# Mutating an antibody Fv against ZapA

The target was the cell division protein ZapA from Fibrobacterota, possibly a single domain of it: MDAGADSVRVYICGDEYSIKGDVDIETTKQVAEYVDRKMMEFQKNITSRDKLKVAVLSALNIAGELFEQKRQRESAAKKLEELHEKSSEIGTKIDSCLG

The starting Fv, numbered sequentially along each chain: VH: QVQLKESGPGLVAPSQSLSITCTVSGFSLTSYEVSWIRQPPGKGLEWLGVINGEGDTAYNSAFLSRLSISKDNSKSQVFLKMNSLQTDDTAIYYCVRVEGLSLAVWGAGTTVTVSS VL: DVLMTQTPLSLPVSLGDQASISCRSSQSLYTFIFGNSLEWYLQKPGQSPQLLIYKGSNRFSGVPDRFSGSGSGTDFTLKINRVEAEDLGLYYCFQTYEFPRTFGGGTKLEIK

A model of the two together, with the target as the first chain:
């Protein structure tokens, strides 16, 4: 089978990248657009023309957003579990008061 | 201990060029950014530009064509040059040490009057 | 460029009053890594400006706790709990979200 490895061309901060392998084309383009937007945002805020510095700042920001989303999801799941336990306790007490 | 001192011409004729020197002490210009701010009489603060430790600059877009910022690290001096002065360029000019992103340590300022 | 709109232009107070100054930006100043890229400065009569608040709500070293900053995104407020004579002067908000940096138009805090 000679379909060739599929590649997705994306543009990040004015540079072109070919992403090869078994990649979801639509998702890869969306991720690249998000990264591009973040890098351009930080580029506007620093005097350095060092794209590596801009990329590191963007990666830190994206990773920070990821960890915050994970923390919020865990906190919401814990609160939901506590509410479920309280509902069960109230139900048990109502049952025990039949009389 | 950290100090910035502006030294400028005082009075300048219209259409001439402005040169101001900011002499710093207590820190290295390779480690900190220095920004220039001005304040016209009776008006608000106006950000002009910045130079980082490596010598890269960013400028207020309204002044991009006539403003340049440079420095001499060995002399601990930052320079502001503005061409084509007009009377509305009359202002107090400040140099400021940037810490993080903040305008943390200000010079006392030097008054420049543009008048014929 | 980010437009910074400051209100009021003039704020007459009596000593001991609470004062509140508003600053609006034309776009959000928030990122996760830098927080709210909004600062407040005070320029006392005859003096250079001095930093009061950075990142929207953090007091700079030596700034009394009667100064507090709040807000997020595009709307920010500086509050002075009990105004003292040394607090009089010109207040500016300032964005550090992007170049060029921009100041608000200023608010004069004065005795009525």
């Amino acid at each position: 089978m000679d379909a060739g490895a599929d590649s997705v061309r994306v543009y990040i901060c004015g540079d072109e990248y070919s992403i090869k392998g078994d990649v979801d084309i639509e998702t890869t383009k969306q991720v690249a657009e998000y990264v591009d937007r973040k890098m351009m945002e930080f580029q506007k805020n620093i005097t350095s023309r060092d794209k590596l510095k801009v990329a590191v700042l963007s990666a830190l920001n994206i990773a920070g957003e990821l960890f915050e989303q994970k923390r919020q999801r865990e906190s919401a799941a814990k609160k939901l579990e506590e509410l479920h336990e309280k509902s069960s306790e109230i139900g048990t007490k109502i049952d025990s008061c039949l009389g | 201990q950290v100090q910035l001192k502006e030294s400028g011409p005082g009075l300048v004729a219209p259409s001439q060029s402005l040169s101001i020197t900011c002499t710093v002490s207590g820190f290295s210009l390779t480690s900190y950014e220095v920004s220039w701010i001005r304040q016209p009489p009776g008006k608000g603060l106006e950000w002009l530009g910045v130079i980082n430790g490596e010598g890269d600059t960013a400028y207020n877009s309204a002044f991009l064509s006539r403003l340049s910022i440079s420095k001499d690290n060995s002399k601990s001096q930052v320079f502001l040059k503005m061409n084509s002065l007009q009377t509305d360029d009359t202002a107090i000019y400040y140099c400021v040490r940037v810490e993080g992103l903040s305008l943390a340590v200000w010079g006392a300022g030097t008054t420049v009057t543009v008048s014929s | 460029d980010v437009l910074m709109t400051q209100t009021p232009l003039s704020l007459p107070v009596s000593l001991g009053d609470q004062a509140s100054i508003s600053c609006r930006s034309s776009q959000s100043l928030y990122t996760f890594i830098f927080g709210n890229s909004l600062e407040w400065y005070l320029q006392k009569p005859g003096q250079s400006p001095q930093l009061l608040i950075y990142k929207g709500s953090n007091r700079f070293s030596g700034v009394p706790d009667r100064f507090s900053g709040s807000g997020s995104g595009t709307d920010f407020t500086l509050k002075i709990n009990r105004v003292e004579a040394e607090d009089l002067g010109l207040y500016y908000c300032f964005q550090t979200y992007e170049f060029p940096r921009t100041f608000g138009g200023g608010t004069k805090l004065e005795i009525k």

All structures here were modeled, and every effect on binding is a computed estimate that has not been tested in the lab.

## 1. VL Arg101 to threonine

Threonine in place of VL Arg101 was predicted to diminish binding. From CDR-L3, the arginine had hydrogen-bonded to both the backbone and the side chain of ZapA Asn45. The threonine could not be placed reliably, and it was probably too short to offer the same reach.

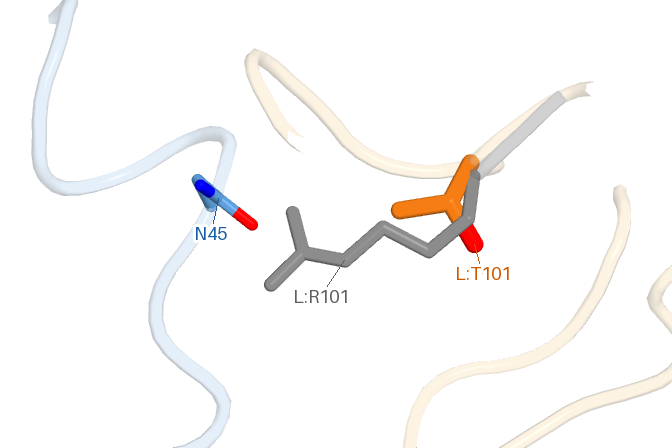
Threonine in place of VL Arg101 beside ZapA Asn45, with the old side chain gray, the new one orange and target residues blue. The close-ups each come from a single predicted structure, whose polar contacts are dashed; the text goes by what most predictions agree on, which may be fewer bonds.

## 2. VL Thr96 to histidine

Histidine in place of VL Thr96 left predicted affinity about level. The backbone of this CDR-L3 threonine had hydrogen-bonded to ZapA Asn45, whereas histidine only grazed that residue. The bond appeared dispensable.

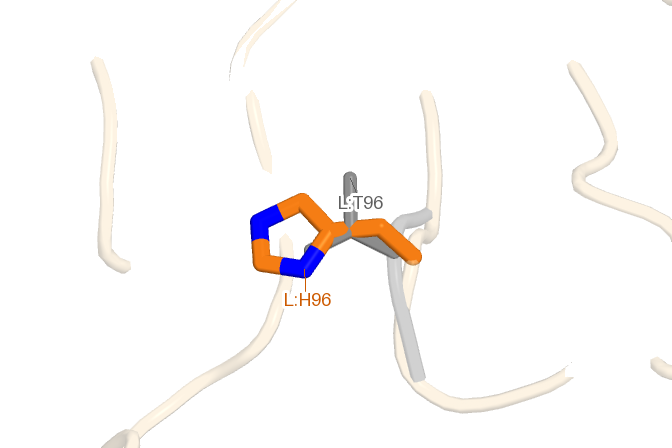
Histidine in place of VL Thr96, with no target residue near enough to show.

## 3. VH Thr57 to proline

Proline in place of VH Thr57 made no real difference to the prediction. Both residues merely brushed ZapA Thr47 from CDR-H2, so there was presumably little to lose. The bond from VL Arg101 to the backbone of ZapA Asn45 also disappeared, without evident cost.

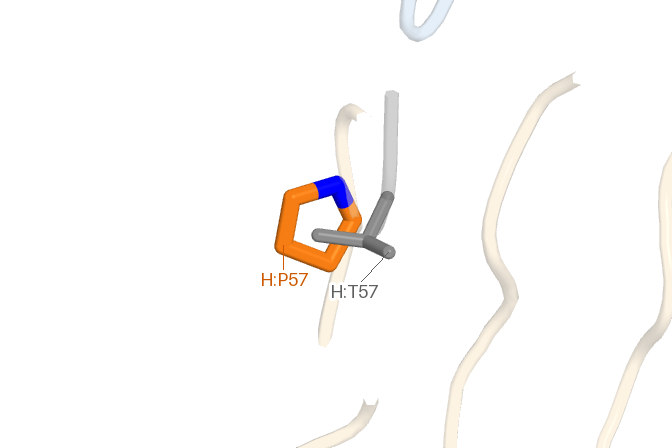
Proline in place of VH Thr57, with no target residue within drawing range.

## 4. VL Phe32 to asparagine

Asparagine in place of VL Phe32 gave a poorer predicted binder. The CDR-L1 phenylalanine had rested against ZapA Gly64 while its backbone bonded to Asn61. Asparagine hydrogen-bonded to the backbone and side chain of Asn61 but gave up Gly64, and VL Ile33 and VL Thr96 lost their backbone bonds to the target.

Glycine leaves an open patch on a helix that a flat ring can cover. The new polar contacts apparently did not make up for uncovering it.

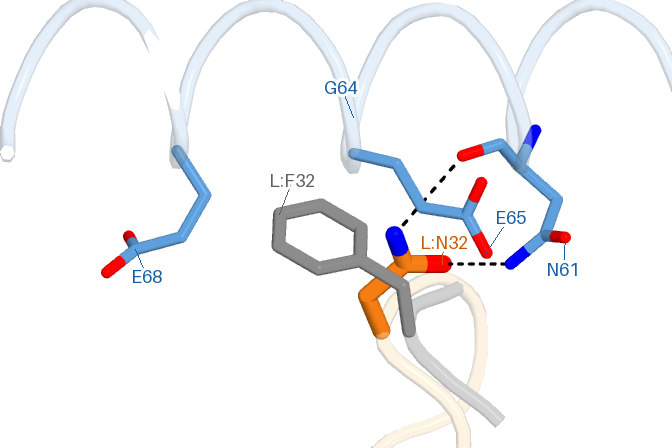
Asparagine in place of VL Phe32, with ZapA Asn61, Gly64, Glu65 and Glu68.

## 5. VL Phe99 to tyrosine

Tyrosine in place of VL Phe99 was computed to be neutral. Either CDR-L3 ring lay along ZapA Asn45, Ile46 and Thr47, with a backbone-to-backbone hydrogen bond to Lys44. The added hydroxyl found no partner.

Elsewhere, VL Thr31 gained contact with ZapA Phe42, VH Asn52 lost its packing against Thr47, and VL Arg101 lost its bond to the Asn45 backbone.

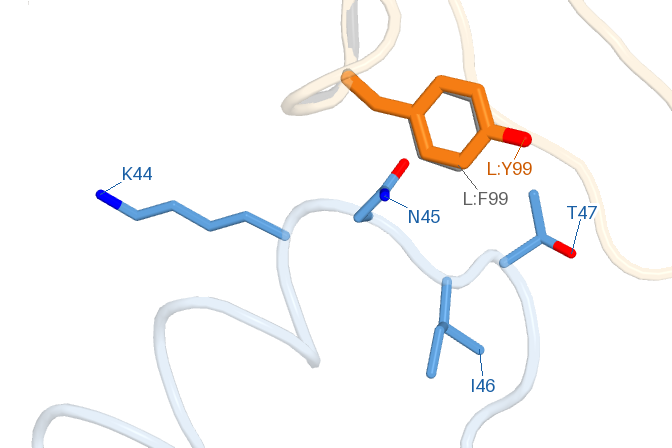
Tyrosine in place of VL Phe99, with ZapA Lys44, Asn45, Ile46 and Thr47.

## 6. VL Ile33 to aspartate

Aspartate in place of VL Ile33 came out far behind in the prediction. The CDR-L1 isoleucine had nestled against ZapA Phe42 and Asn61, with its backbone bonded to Asn61. Aspartate had no dependable modeled position. A likely reason is the cost of stripping water from a carboxylate to set it against a hydrophobic surface.

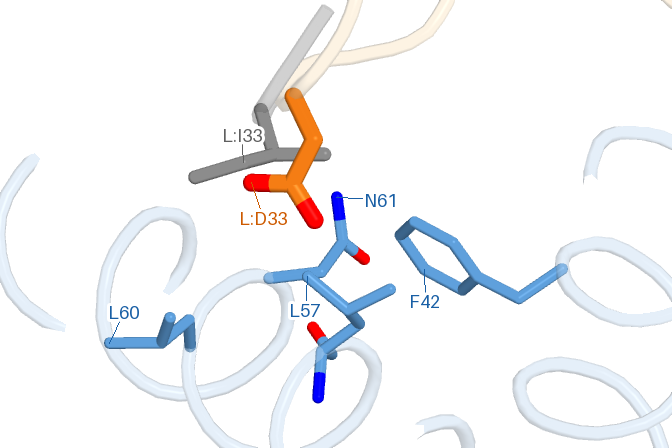
Aspartate in place of VL Ile33, with ZapA Phe42, Leu57, Leu60 and Asn61.

## 7. VL Thr31 to lysine

With lysine in place of VL Thr31, predicted binding was essentially unchanged. The CDR-L1 threonine had only skimmed ZapA Glu41 and Asn61, while the longer lysine lay against Glu41 and Phe42. No salt bridge formed with the glutamate, which may be why the extra contact earned nothing.

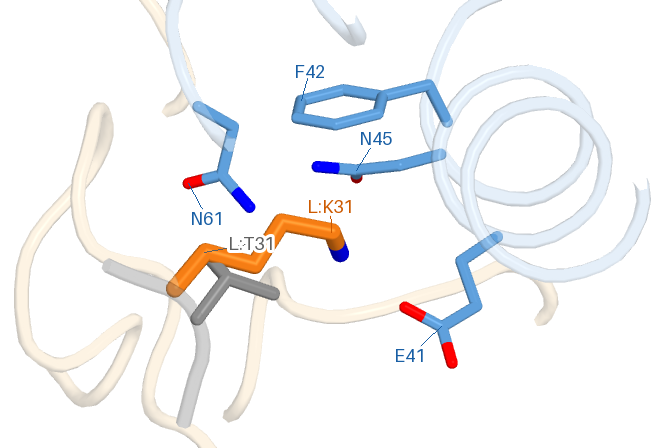
Lysine in place of VL Thr31, with ZapA Glu41, Phe42, Asn45 and Asn61.

## 8. VL Thr96 to glutamate

Glutamate in place of VL Thr96 came out even in the prediction. Like histidine, it exchanged the backbone bond to ZapA Asn45 for a glancing contact, and VL Thr31 picked up contact with Phe42. Tolerance of both a ring and an acid suggested that this side chain mattered little.

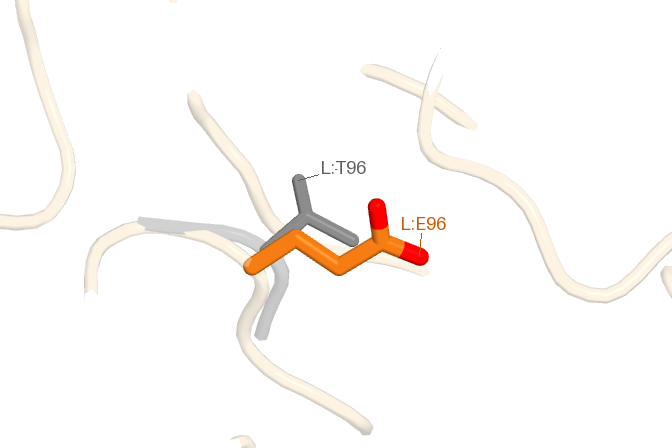
Glutamate in place of VL Thr96, with no target residue close enough to appear.

## 9. VH Leu101 to phenylalanine

Phenylalanine in place of VH Leu101 was predicted to boost binding, and this mutant replaced the starting Fv as the working design. Both side chains made only marginal contact with ZapA Asn45, so the contacts did not explain the gain. The larger ring may have filled space around CDR-H3 or steadied the loop.

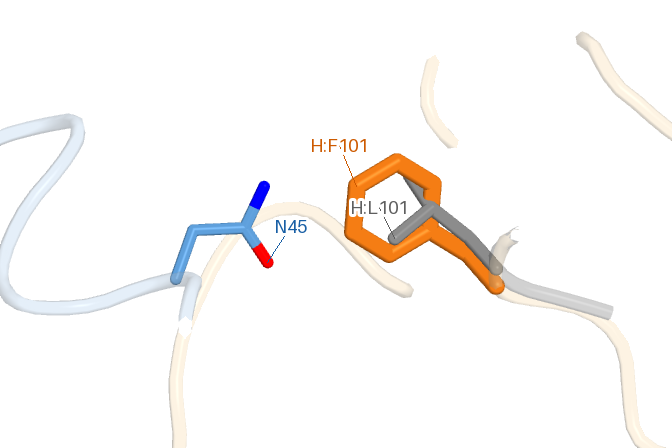
Phenylalanine in place of VH Leu101, beside ZapA Asn45.

## 10. VL Phe99 to leucine

Leucine in place of VL Phe99 increased predicted affinity, and it joined VH Phe101 in the working design. Leucine kept the backbone bond to ZapA Lys44 and the packing against Ile46 and Thr47, but released Asn45.

CDR-H2 contacts shifted too. VH Val50 met ZapA Thr47, VH Glu54 formed a salt bridge with Lys53, and VH Asp56 bonded to the backbone of Arg49. Hydrogen bonds from VH Asn52 to Thr47 and from VL Arg101 to the Asn45 side chain were lost. Removing the bulky ring plausibly let the target loop settle closer to VH.

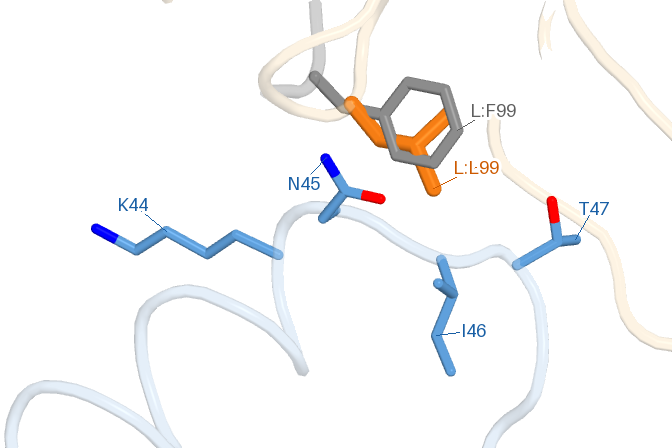
Leucine in place of VL Phe99, with ZapA Lys44, Asn45, Ile46 and Thr47.

## 11. VL Leu99 to methionine

Methionine in place of VL Leu99 produced a comparable predicted binder, so leucine stayed. The backbone bond to ZapA Lys44 and the contact with Thr47 survived, while contact with Ile46 did not. Leucine's exact shape seemed unnecessary.

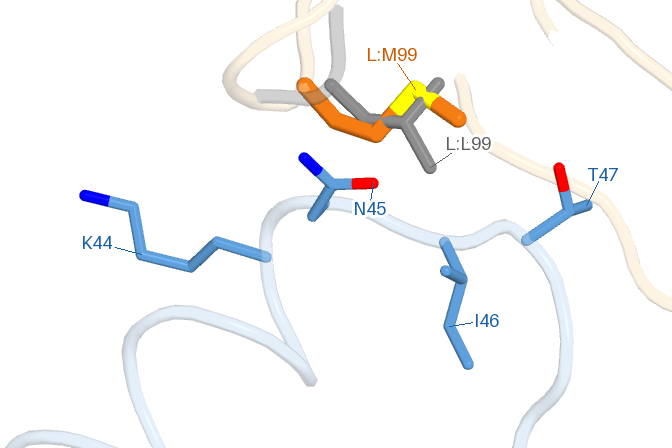
Methionine in place of VL Leu99, with ZapA Lys44, Asn45, Ile46 and Thr47.

## 12. VL Glu98 to tyrosine

Tyrosine in place of VL Glu98 was computed to be strongly unfavorable. The CDR-L3 glutamate had lain against ZapA Lys44, but tyrosine only grazed Asn45. Although VL Leu99 gained a backbone bond to Asn45, VH Glu33 lost its hydrogen bond to Thr47, and VH Phe101 lost the packing it had by then acquired against Asn45 and Ile46.

Replacing an acid beside a lysine with a bulky ring may have removed a useful attraction and disturbed the fit across both chains.

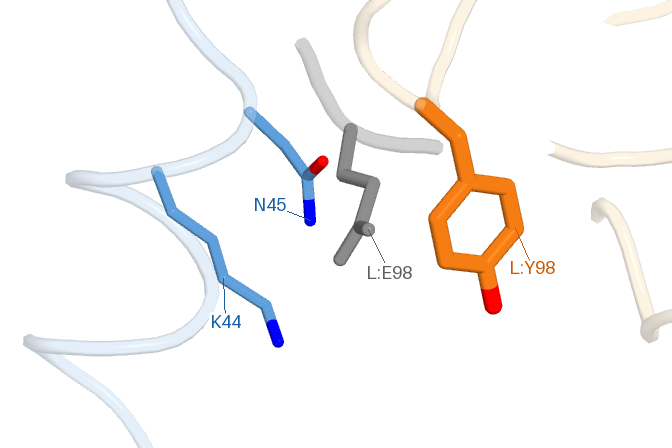
Tyrosine in place of VL Glu98, with ZapA Lys44 and Asn45.

## 13. VH Glu54 to isoleucine

Isoleucine in place of VH Glu54 hardly moved predicted affinity. The CDR-H2 salt bridge to ZapA Lys53 vanished, and isoleucine made no lasting contact with the target. Salt bridges exposed to water often contribute little, and this one was probably not the source of the gain in mutant 10.

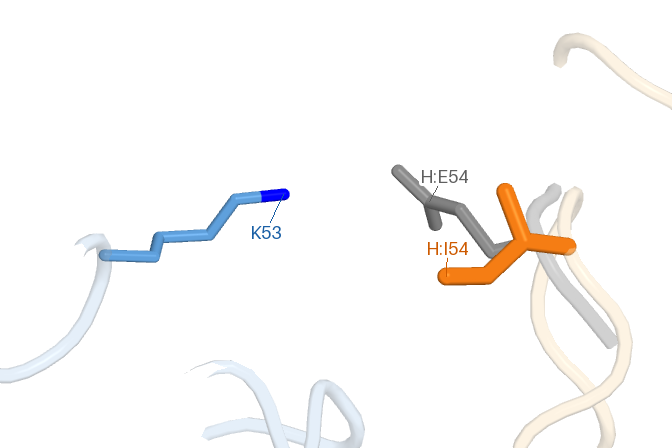
Isoleucine in place of VH Glu54, near ZapA Lys53.

## 14. VL Arg101 to leucine

Leucine in place of VL Arg101 sharply decreased predicted affinity. Arginine had still been bonded to the backbone of ZapA Asn45, while leucine, like threonine earlier, could not be positioned with confidence.

That bond had disappeared harmlessly in mutants 3 and 5, so it was unlikely to be the whole explanation. Arginine's length or charge may also have helped organize the surrounding site.

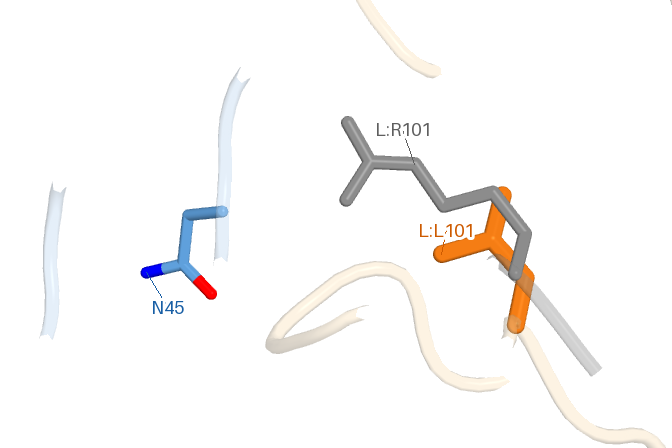
Leucine in place of VL Arg101, beside ZapA Asn45.

## 15. VL Leu99 to glutamine

Glutamine in place of VL Leu99 neither boosted nor diminished predicted binding appreciably. It retained the backbone bond to ZapA Lys44 and traded packing against Ile46 and Thr47 for a hydrogen bond to Thr47. VL Arg101 regained its bond to the Asn45 side chain, while VL Phe34, Thr96 and Tyr97 lost interactions with that residue.

With leucine, methionine and glutamine all comparable, avoiding an aromatic ring seemed more important here than hydrophobicity.

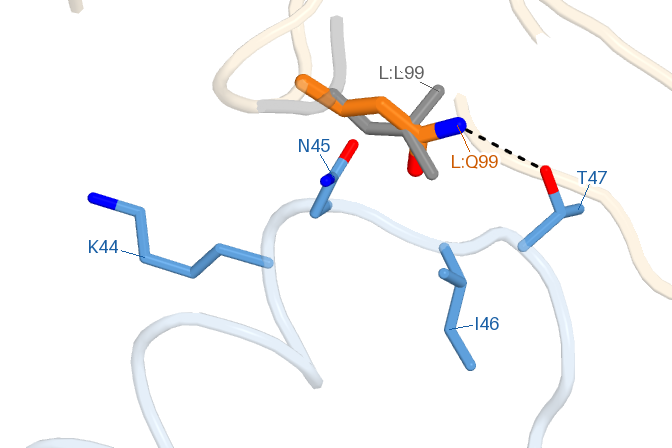
Glutamine in place of VL Leu99, with ZapA Lys44, Asn45, Ile46 and Thr47.

## 16. VL Phe34 to asparagine

Asparagine in place of VL Phe34 tied with the working design in the prediction. The CDR-L1 ring had touched ZapA Phe42, Asn45 and Leu57, whereas asparagine simply hydrogen-bonded to Asn45. That bond may have offset the lost packing, in contrast to the same swap at VL Phe32.

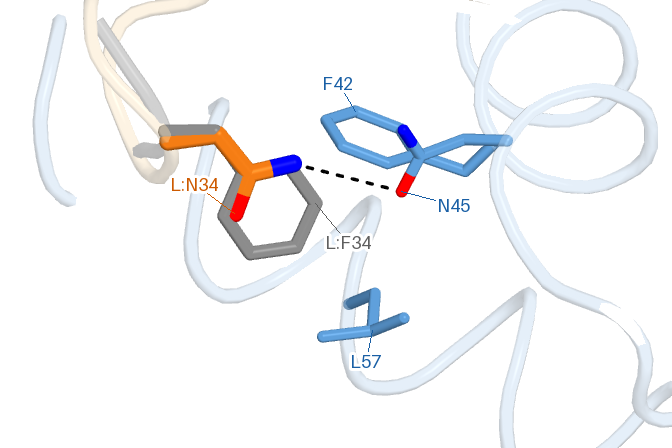
Asparagine in place of VL Phe34, with ZapA Phe42, Asn45 and Leu57.

## 17. VL Ile33 to glutamate

Glutamate in place of VL Ile33 made a much poorer predicted binder. Isoleucine had fitted against ZapA Phe42, Leu60 and Asn61. Glutamate still reached Phe42 and Asn61, but lost Leu60 and the backbone bond to Asn61.

VL Arg101 regained a bond to Asn45, but VL Phe32 lost its bond to Asn61, VL Thr31 left Phe42, and VH Val50 left Thr47. Together with the aspartate result, this pointed to a hydrophobic patch that tolerated negative charge badly.

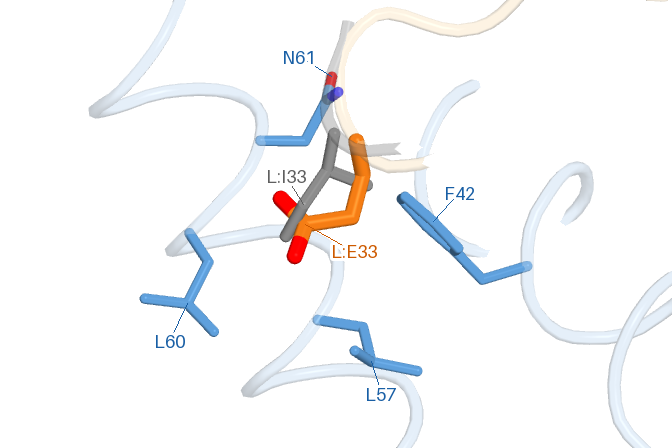
Glutamate in place of VL Ile33, with ZapA Phe42, Leu57, Leu60 and Asn61.

## 18. VL Glu98 to arginine

Arginine in place of VL Glu98 came out behind in the prediction. It lay against ZapA Lys44 as glutamate had, but brought positive charges together, and VH Phe101 lost contact with Asn45. Repulsion probably contributed. However, uncharged tyrosine had fared worse still, so keeping contact with Lys44 seemed to matter as well.

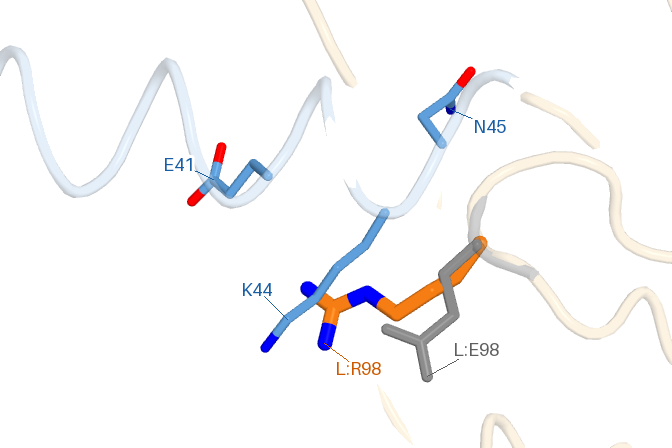
Arginine in place of VL Glu98, with ZapA Glu41, Lys44 and Asn45.

## The final design and what ZapA favors

The best design overall was mutant 10, carrying phenylalanine in place of VH Leu101 and leucine in place of VL Phe99. It was a far better predicted binder than the starting Fv, with moderate confidence in the modeled interface.

Its sequences: VH: QVQLKESGPGLVAPSQSLSITCTVSGFSLTSYEVSWIRQPPGKGLEWLGVINGEGDTAYNSAFLSRLSISKDNSKSQVFLKMNSLQTDDTAIYYCVRVEGFSLAVWGAGTTVTVSS VL: DVLMTQTPLSLPVSLGDQASISCRSSQSLYTFIFGNSLEWYLQKPGQSPQLLIYKGSNRFSGVPDRFSGSGSGTDFTLKINRVEAEDLGLYYCFQTYELPRTFGGGTKLEIK

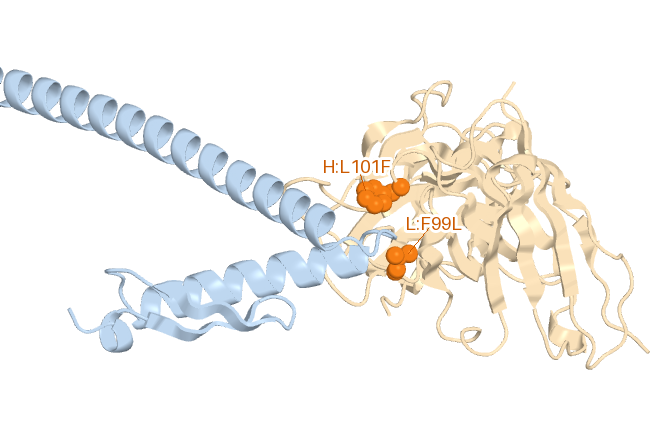
The final complex, with ZapA pale blue, the Fv pale orange and the mutated side chains as orange spheres.

On ZapA's helical surface, the predictions favored hydrophobic isoleucine at VL 33 against Phe42, Leu60 and Asn61, and a phenylalanine ring at VL 32 over Gly64, Glu65 and Glu68. Along the stretch from Lys44 to Thr47, they favored glutamate at VL 98 beside Lys44 and arginine at VL 101 near Asn45. They also favored phenylalanine at VH 101 against Asn45 and Ile46, and a non-aromatic side chain at VL 99, whose backbone bonded to Lys44 in every variant.

VL 31, 34 and 96 and VH 54 and 57 tolerated the substitutions tried. The predictions argued against an acid at VL 33, a small polar residue such as asparagine at VL 32, tyrosine or arginine at VL 98, and shorter, uncharged replacements for VL Arg101.